# Side-chain replacements in a nanobody against an archaeal PIN domain-containing protein

The target is a PIN domain-containing protein from Archaea.

Target sequence: MSVIGLDTCSIIDIFRGDKSIKKFLINNNEVLSATILSYLELQFGINPDDKDHKEEQKYYDNFFSEILHFRLTDKACKKTSEIHWKLRKKGRKIDQFDCTIAGIFLSNGVNKILTRNTKHFERIDKIRVIRY

Starting nanobody, numbered sequentially along the chain: QVQLVESGGGLVQPGGSLRLSCAASGFTLSDYQMSWVRQAPGEGFEWVSSILFFGMILDGDSAKGRFTTSRDDAKNTLYLQMSNLQPEDTGVYYCATDRGFLSRGQFDSWGQGTQVTVSS

Folding the sequences together gives this model.
């Protein structure tokens, strides 16, 4: 059974019940995975002093406890650096968060990323970008 | 016309069990993520659990170890099996579609709720 990586936008689309990602996931049996960086990105939307955000925080915590997700390890950092310098050699760059997400996935043997934003990852060698 | 109808609430003693049902009409329940939320008197809404459209179940603090969420696609019905109920579980229990407490949009549907009362 293969593993597919979610970026932050695809995770948000899952939460919102986006029709396109629903159709993709209903028709596919791949194991979903995420990275700690997507958890961090969701945290930027949480105001700990806002009572309404408390229930949202619990939802995010439970989602990440149930989904396979990867941490930012030394190996992931080195893979991220490799991606960054390969792109730079080609005269290209991508957002640091996206580069790190890809580095984490590749360091864990995940080469498929499900995303709405294919341009974020399409220039990365060894990444198969799956659009929904 | 989208409609959600909760049932199965009632009066139960501490430690007891109840099974709540949420019958959906006007749409296919399994096409949406569904959530259980509850509201105690004078309090805000508390997220209880969700089942994502691809079947993953997410449990809030109140549900872990005590409540089980499931759905029956043939009956187009969502369930919440509650066990070891305590007085703090008293409240009105609602089911909601994808757009329940996290919704920012077009399909924000809630049922009318079913009362659960836990007292001796």
């Amino acid at each position: 059974m293969s593993v597919i990586g979610l970026d932050t936008c695809s995770i948000i689309d899952i939460f919102r019940g986006d029709k396109s990602i629903k159709k993709f996931l209903i028709n596919n049996n791949e194991v979903l995975s995420a990275t700690i960086l997507s958890y961090l990105e969701l945290q930027f939307g949480i105001n700990p002093d806002d009572k309404d955000h408390k229930e949202e925080q619990k939802y995010y915590d439970n989602f990440f406890s149930e989904i396979l997700h990867f941490r930012l390890t030394d190996k992931a950092c080195k893979k991220t650096s490799e991606i960054h310098w390969k792109l730079r050699k080609k005269g290209r760059k991508i957002d640091q968060f996206d580069c790190t997400i890809a580095g984490i996935f590749l360091s864990n043997g995940v080469n498929k990323i499900l995303t709405r934003n294919t341009k974020h990852f399409e220039r990365i060698d060894k990444i198969r970008v799956i659009r929904y | 016309q989208v409609q959600l109808v909760e049932s199965g609430g009632g009066l139960v003693q501490p430690g007891g069990s109840l099974r709540l049902s949420c019958a959906a009409s006007g749409f296919t329940l399994s096409d949406y993520q569904m959530s259980w939320v509850r509201q105690a008197p004078g309090e805000g809404f508390e997220w209880v659990s969700s089942i994502l459209f691809f079947g993953m179940i997410l449990d809030g603090d109140s549900a872990k170890g005590r409540f089980t969420t499931s759905r029956d696609d043939a009956k187009n019905t969502l369930y919440l099996q509650m066990s070891n109920l305590q007085p703090e579980d008293t409240g009105v229990y609602y089911c909601a579609t994808d757009r329940g407490f996290l919704s920012r949009g077009q399909f924000d549907s809630w049922g009318q709720g079913t009362q659960v009362t836990v007292s001796s």

All structures and binding changes described here are computational predictions, not experimental observations.

## 1. Round one: F53N

With F53N in CDR2, the nanobody is predicted to bind far worse. The phenylalanine lies against target I14, G17, I21, K22 and L25, and without it no reliable complex emerges. A small, polar asparagine probably cannot replace this nonpolar cover in the starting design.

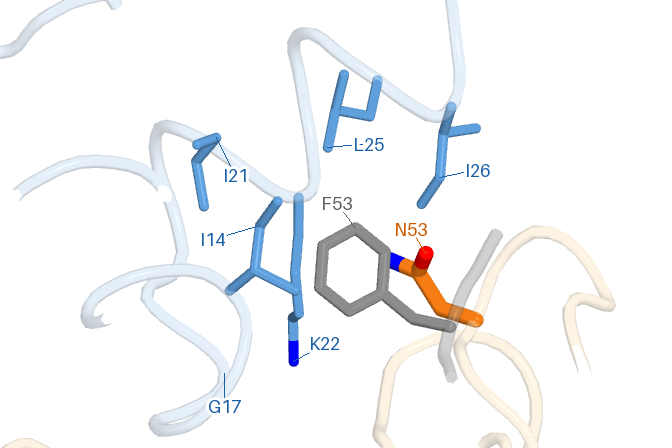
F53N overlaid on the earlier pose near target I14, K22 and L25, with the old side chain gray, the new one orange and target residues blue. Throughout, dashed lines are the polar contacts of just the one model drawn; the discussion ignores those that don't recur across predictions.

## 2. Round two: Q33N

The predicted effect of Q33N in CDR1 is positive. Glutamine hydrogen-bonds to the target's F15 backbone and to Y59, whereas asparagine, one methylene shorter, bonds to the backbone of both I14 and F15. Its reach seems better matched to this helical stretch. Binder M56 also gains contact with target E66, and the variant becomes the current lead.

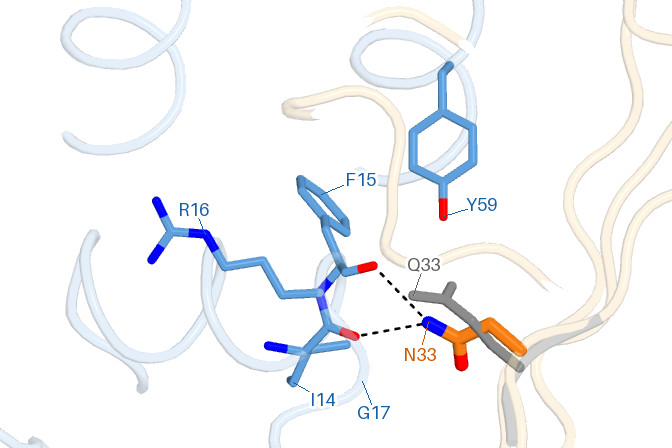
Q33N beside target I14, F15 and Y59.

## 3. Round three: F101P

F101P in CDR3 leaves computed binding about the same. Proline keeps the contacts with target E56 and Y59 and trades E55 for F15 and Y60, while binder F54 loses target L25. The gains and losses may cancel, and the current lead stands.

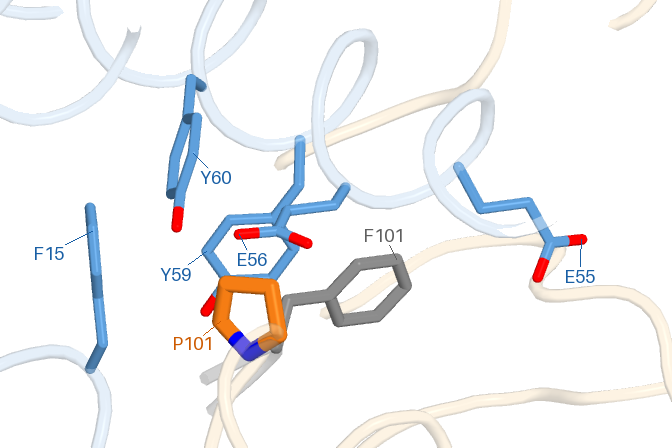
F101P among target F15, E56, Y59 and Y60.

## 4. Round four: F53N

When F53N is made in the current lead, computed binding goes down sharply. The ring's contacts with target I14, K22 and L25 give way to an uncertain pose, so N33 apparently does not compensate for its removal.

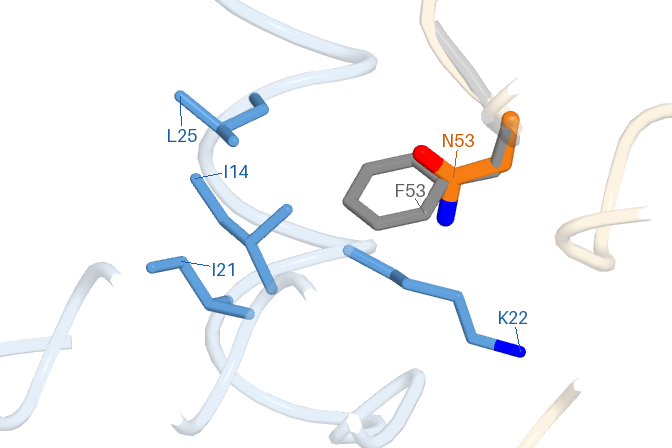
F53N overlaid on the earlier pose near target I14, K22 and L25.

## 5. Round five: F54L+M56A

The CDR2 pair F54L+M56A has a strongly negative predicted effect. Binder F54 rests on target I14, L25 and L32, and M56 on F63 and E66. Shrinking both plausibly underfills a largely hydrophobic surface, but the variant cannot be placed reliably and their shares are unresolved.

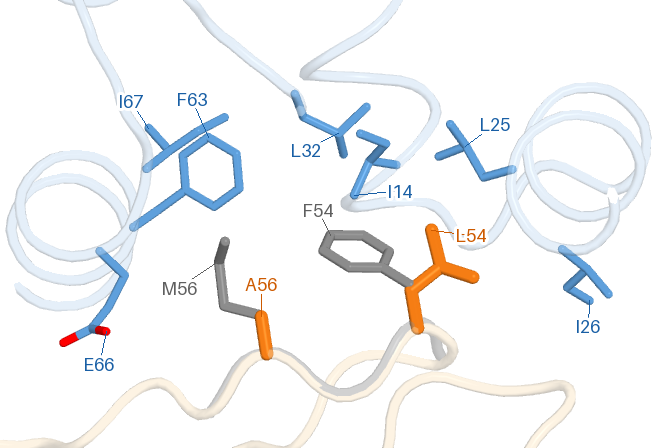
F54L+M56A overlaid on the earlier pose near target L25, L32 and F63.

## 6. Round six: R104I

R104I in CDR3 is predicted to bind worse. Arginine forms a salt bridge with target E56 and both touches and hydrogen-bonds to H53. Uncharged isoleucine contacts target I12 instead. Binder S103 picks up a hydrogen bond to target E56, which seems an incomplete substitute for the charge pair.

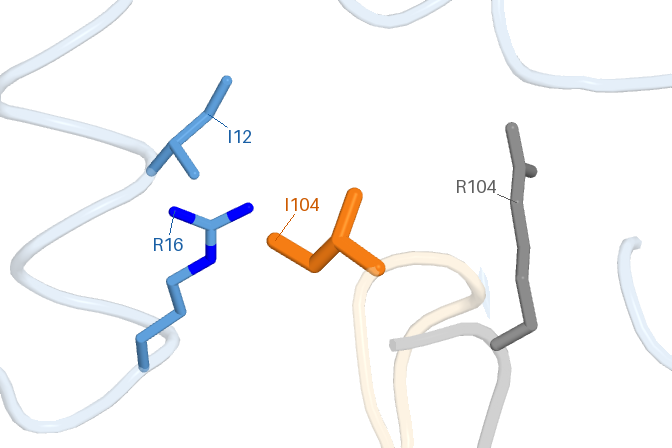
R104I near target I12 and R16, with the old binder overlaid on the new pose.

## 7. Round seven: L52D+F101Y

Computed binding goes down steeply with L52D+F101Y, in CDR2 and CDR3. Binder L52 contacts target F63, and F101 contacts E55, E56 and Y59, but the variant has no dependable pose. Burying a carboxylate against phenylalanine is likely costly, although tyrosine's added hydroxyl could also contribute.

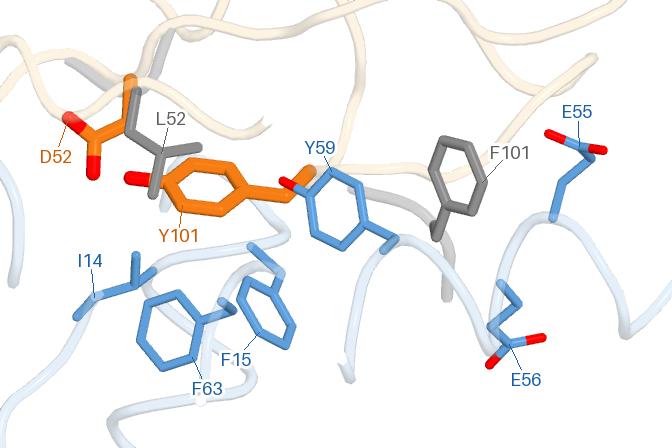
L52D+F101Y overlaid on the earlier pose near target E56, Y59 and F63.

## 8. Round eight: D31S+G100I

For D31S+G100I, in CDR1 and CDR3, the predicted effect is negative. The backbone hydrogen bonds from binder 31 to target K22 and from binder 100 to target F15 disappear. The nanobody shifts, bringing I100 against target F63, E66 and I67 and separating binder R104 from target H53. Isoleucine may not fit where glycine allows a close approach, though neither replacement is tested alone.

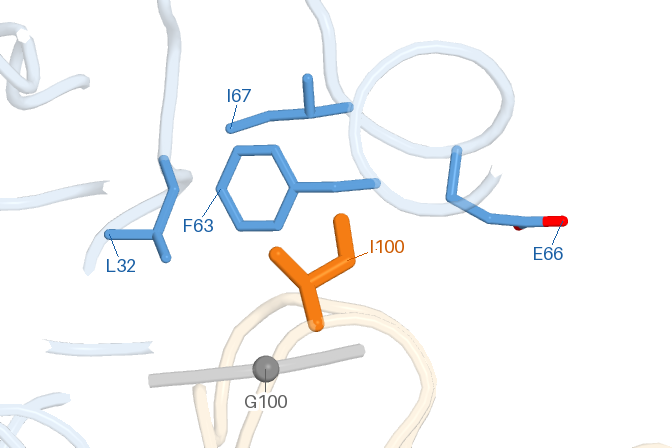
G100I near target F63, E66 and I67, with the old binder overlaid on the new pose.

## 9. Round nine: S50Y

The CDR2 variant S50Y is predicted to bind much worse. Serine only grazes target Y59, and tyrosine yields no trustworthy complex. The light contact probably does not mean that there is room for a ring.

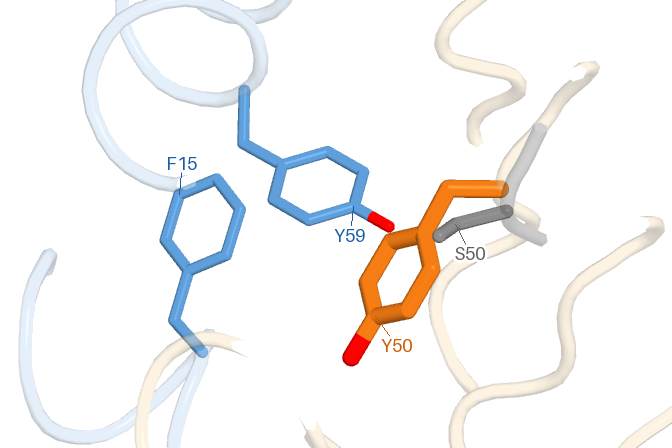
S50Y beside target F15 and Y59.

## 10. Round ten: F53N+F101P

With F53N+F101P, computed binding goes up substantially, giving a new current lead. Binder N53 gives up target I14 and L25, keeps K22, and hydrogen-bonds to the backbone of the loop residue G17. P101 again meets target F15, E56, Y59 and Y60. In CDR1, S30 takes over the backbone bond to target K22 from D31, which now forms a salt bridge with that lysine and touches K19. Binder M56 loses target E66.

Neither replacement helps alone. One interpretation is that the smaller residue at 101 lets the nanobody settle where asparagine can reach its partner.

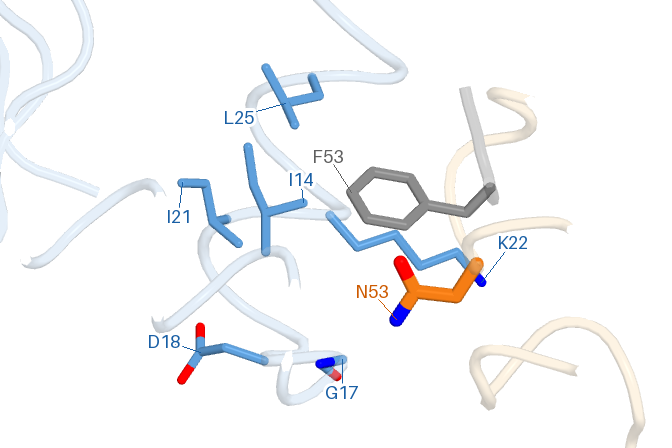
F53N beside target G17, D18 and K22.

## 11. Round eleven: S30G+N53L

The predicted effect of S30G+N53L is strongly negative. Binder G30 preserves the backbone bond to target K22. L53 still touches target G17 and K22, but its side chain cannot hydrogen-bond, which is the likelier cause. Binder D31 also loses target K19, and R104 loses a bond to the target's G45 backbone.

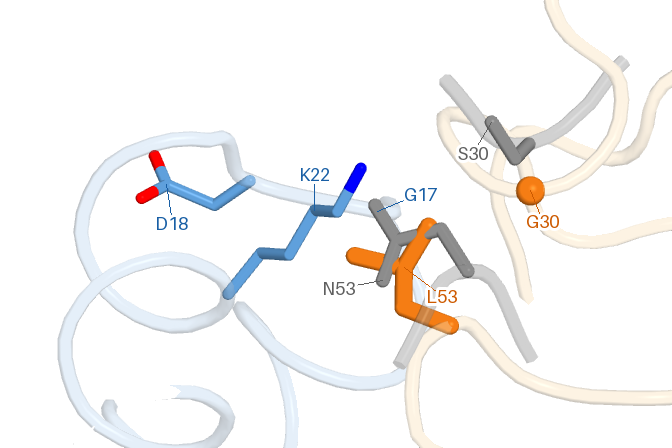
S30G+N53L near target G17, D18 and K22.

## 12. Round twelve: N33G+P101A

N33G+P101A is predicted to bind far worse, with no reliable pose. Glycine removes the amide that bonds to the target's I14 and F15 backbone, while alanine trims the side chain facing F15, E56, Y59 and Y60. This round alone cannot separate the two.

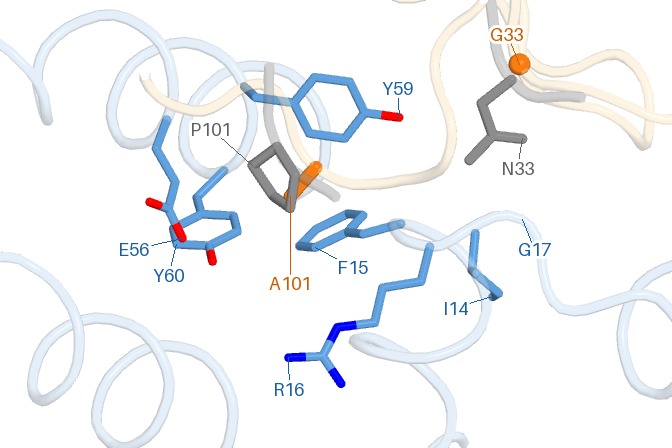
N33G+P101A near target I14, F15 and Y59.

## 13. Round thirteen: S30G+P101A

Computed binding goes up with S30G+P101A, which becomes the current lead. Binder G30 keeps the backbone bond to target K22, and A101 retains target F15, Y59 and Y60 while releasing E56. Binder D31 loses target K19. These contacts do not explain the gain, although a methyl group may fit the aromatic cluster more easily. Tolerance of this pair points to N53L and N33G as the harmful replacements in the previous two rounds.

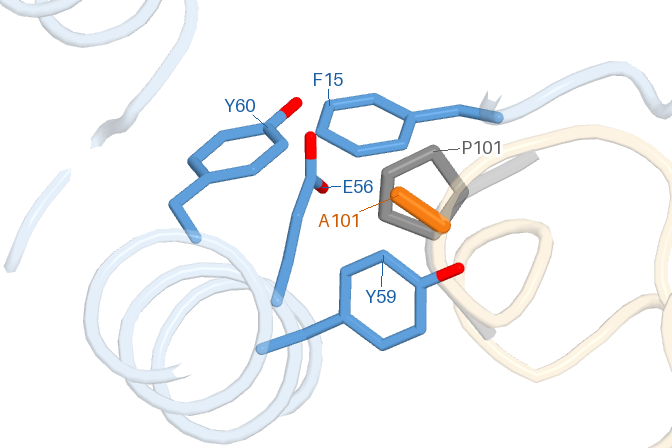
P101A among target F15, Y59 and Y60.

## 14. Round fourteen: D31S+N33Y

The CDR1 pair D31S+N33Y has a large negative predicted effect and leaves the pose uncertain. Serine cannot form the salt bridge to target K22, and tyrosine is probably too bulky to reproduce asparagine's bonds to the target's I14 and F15 backbone. Either could be responsible.

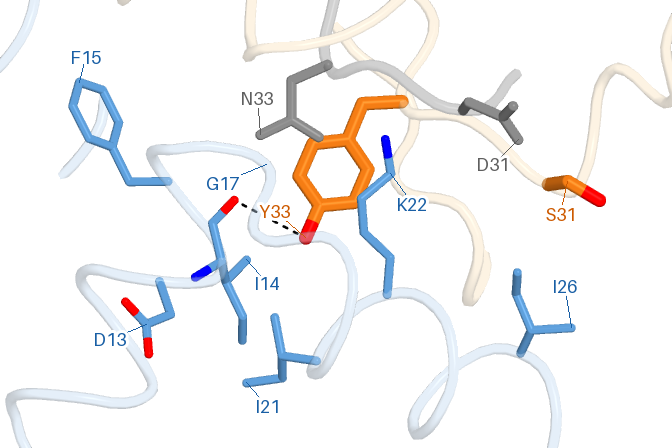
D31S+N33Y near target I14, F15 and K22.

## 15. Round fifteen: N33S+F54N

With N33S+F54N, the nanobody is predicted to bind much worse. No credible complex is modelled. Serine may fall short of the target's I14 and F15 backbone, and asparagine is a poor chemical match for target I14, L25 and L32.

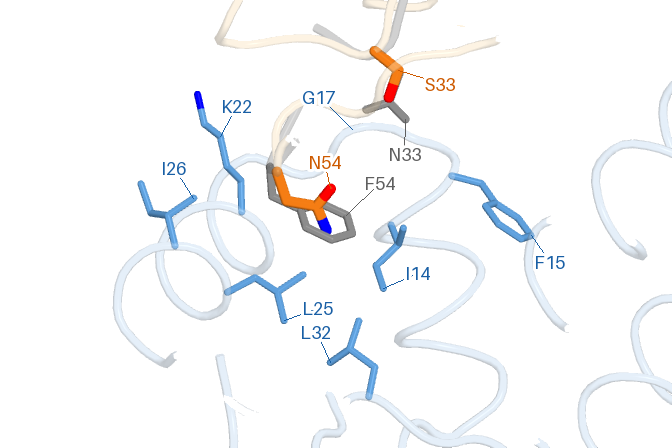
N33S+F54N overlaid on the earlier pose near target I14, F15, L25 and L32.

## 16. Round sixteen: I57V

Despite its small size, I57V in CDR2 makes computed binding go down sharply. Isoleucine only brushes target N62 and E66, and valine only E66. Elsewhere, binder W47 and L102 lose contact with target E55, and A101 with Y60. The local contacts hardly explain the result, so isoleucine may act indirectly by supporting the loop.

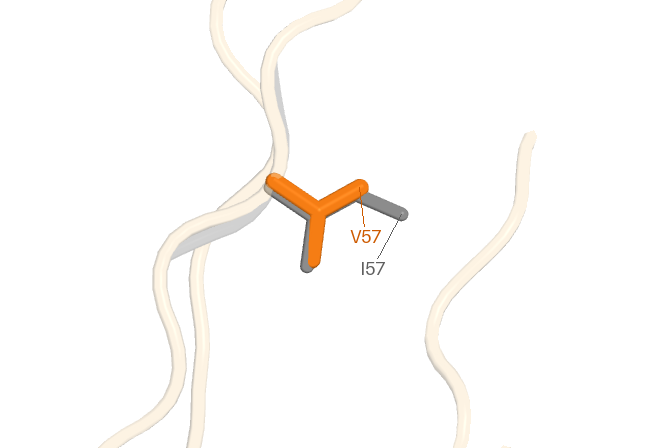
I57V, with no target residue close enough to be drawn.

## 17. Round seventeen: L102G

The predicted effect of L102G in CDR3 is negative. Leucine lies against target E55 and Y59, whereas glycine makes no stable contact. Binder G100 and R104 lose their bonds to the target's F15 and G45 backbone, and W47 loses packing with target E55, although M56 regains target E66. Leucine may therefore help hold CDR3 in place.

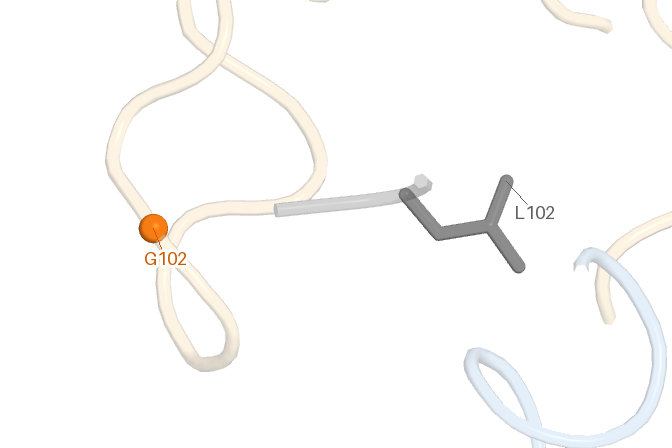
L102G, with the old binder overlaid on the new pose and no target residue near enough to draw.

## 18. Round eighteen: G30S

Computed binding is essentially unchanged by G30S, and the current lead stands. Both residues bond to target K22 through their backbone, so the side chain seems to matter little. This suggests that the gain in round thirteen comes mainly from P101A.

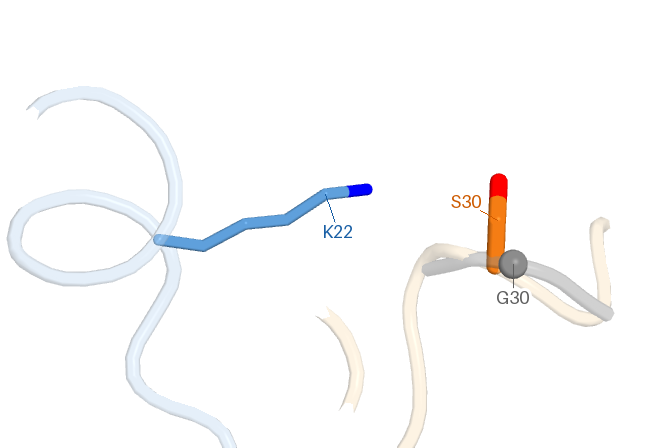
G30S beside target K22.

## What the predictions favor

The best design is that of round thirteen, which carries S30G+Q33N+F53N+F101A relative to the start. It is predicted to bind far better, with a confidently modelled interface.

Final sequence: QVQLVESGGGLVQPGGSLRLSCAASGFTLGDYNMSWVRQAPGEGFEWVSSILNFGMILDGDSAKGRFTTSRDDAKNTLYLQMSNLQPEDTGVYYCATDRGALSRGQFDSWGQGTQVTVSS

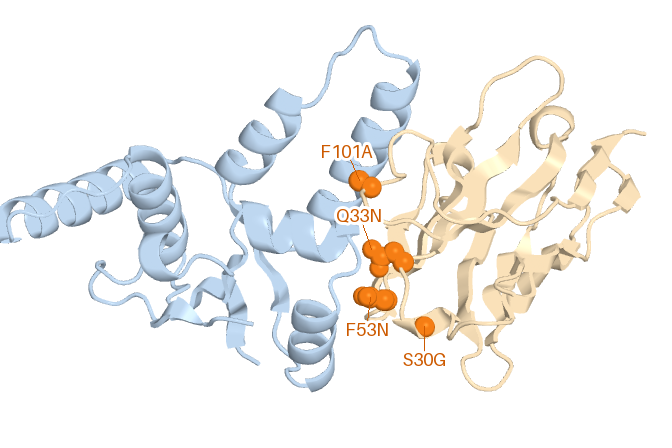
The final complex, with the target pale blue, the binder pale orange and side chains that differ from the start as orange spheres.

Around target I14, F15 and G17, the predictions favor short amides that bond to the backbone: asparagine at binder 33 and 53. The latter helps only once F101 is made smaller, with alanine apparently the best residue tried against target F15, Y59 and Y60. Binder G100 adds a close backbone bond.

The modelled interface also rests on hydrophobic side chains. Binder F54 covers target I14, L25 and L32, and binder L52, M56 and L58 meet target F63. Framework W47 and CDR3 L102 lie along the target helix bearing E55 and Y59. Complementary charges pair binder D31 with target K22 and binder R104 with target E56, while binder 30 accepts glycine or serine.

The predictions argue against a large ring at binder 50, shortening I57, or removing the L102 side chain or R104 charge. Evidence from paired replacements also cautions against bulk at binder 100, polar residues at 52 or 54, and abandoning asparagine at 33 or 53 once this arrangement is established.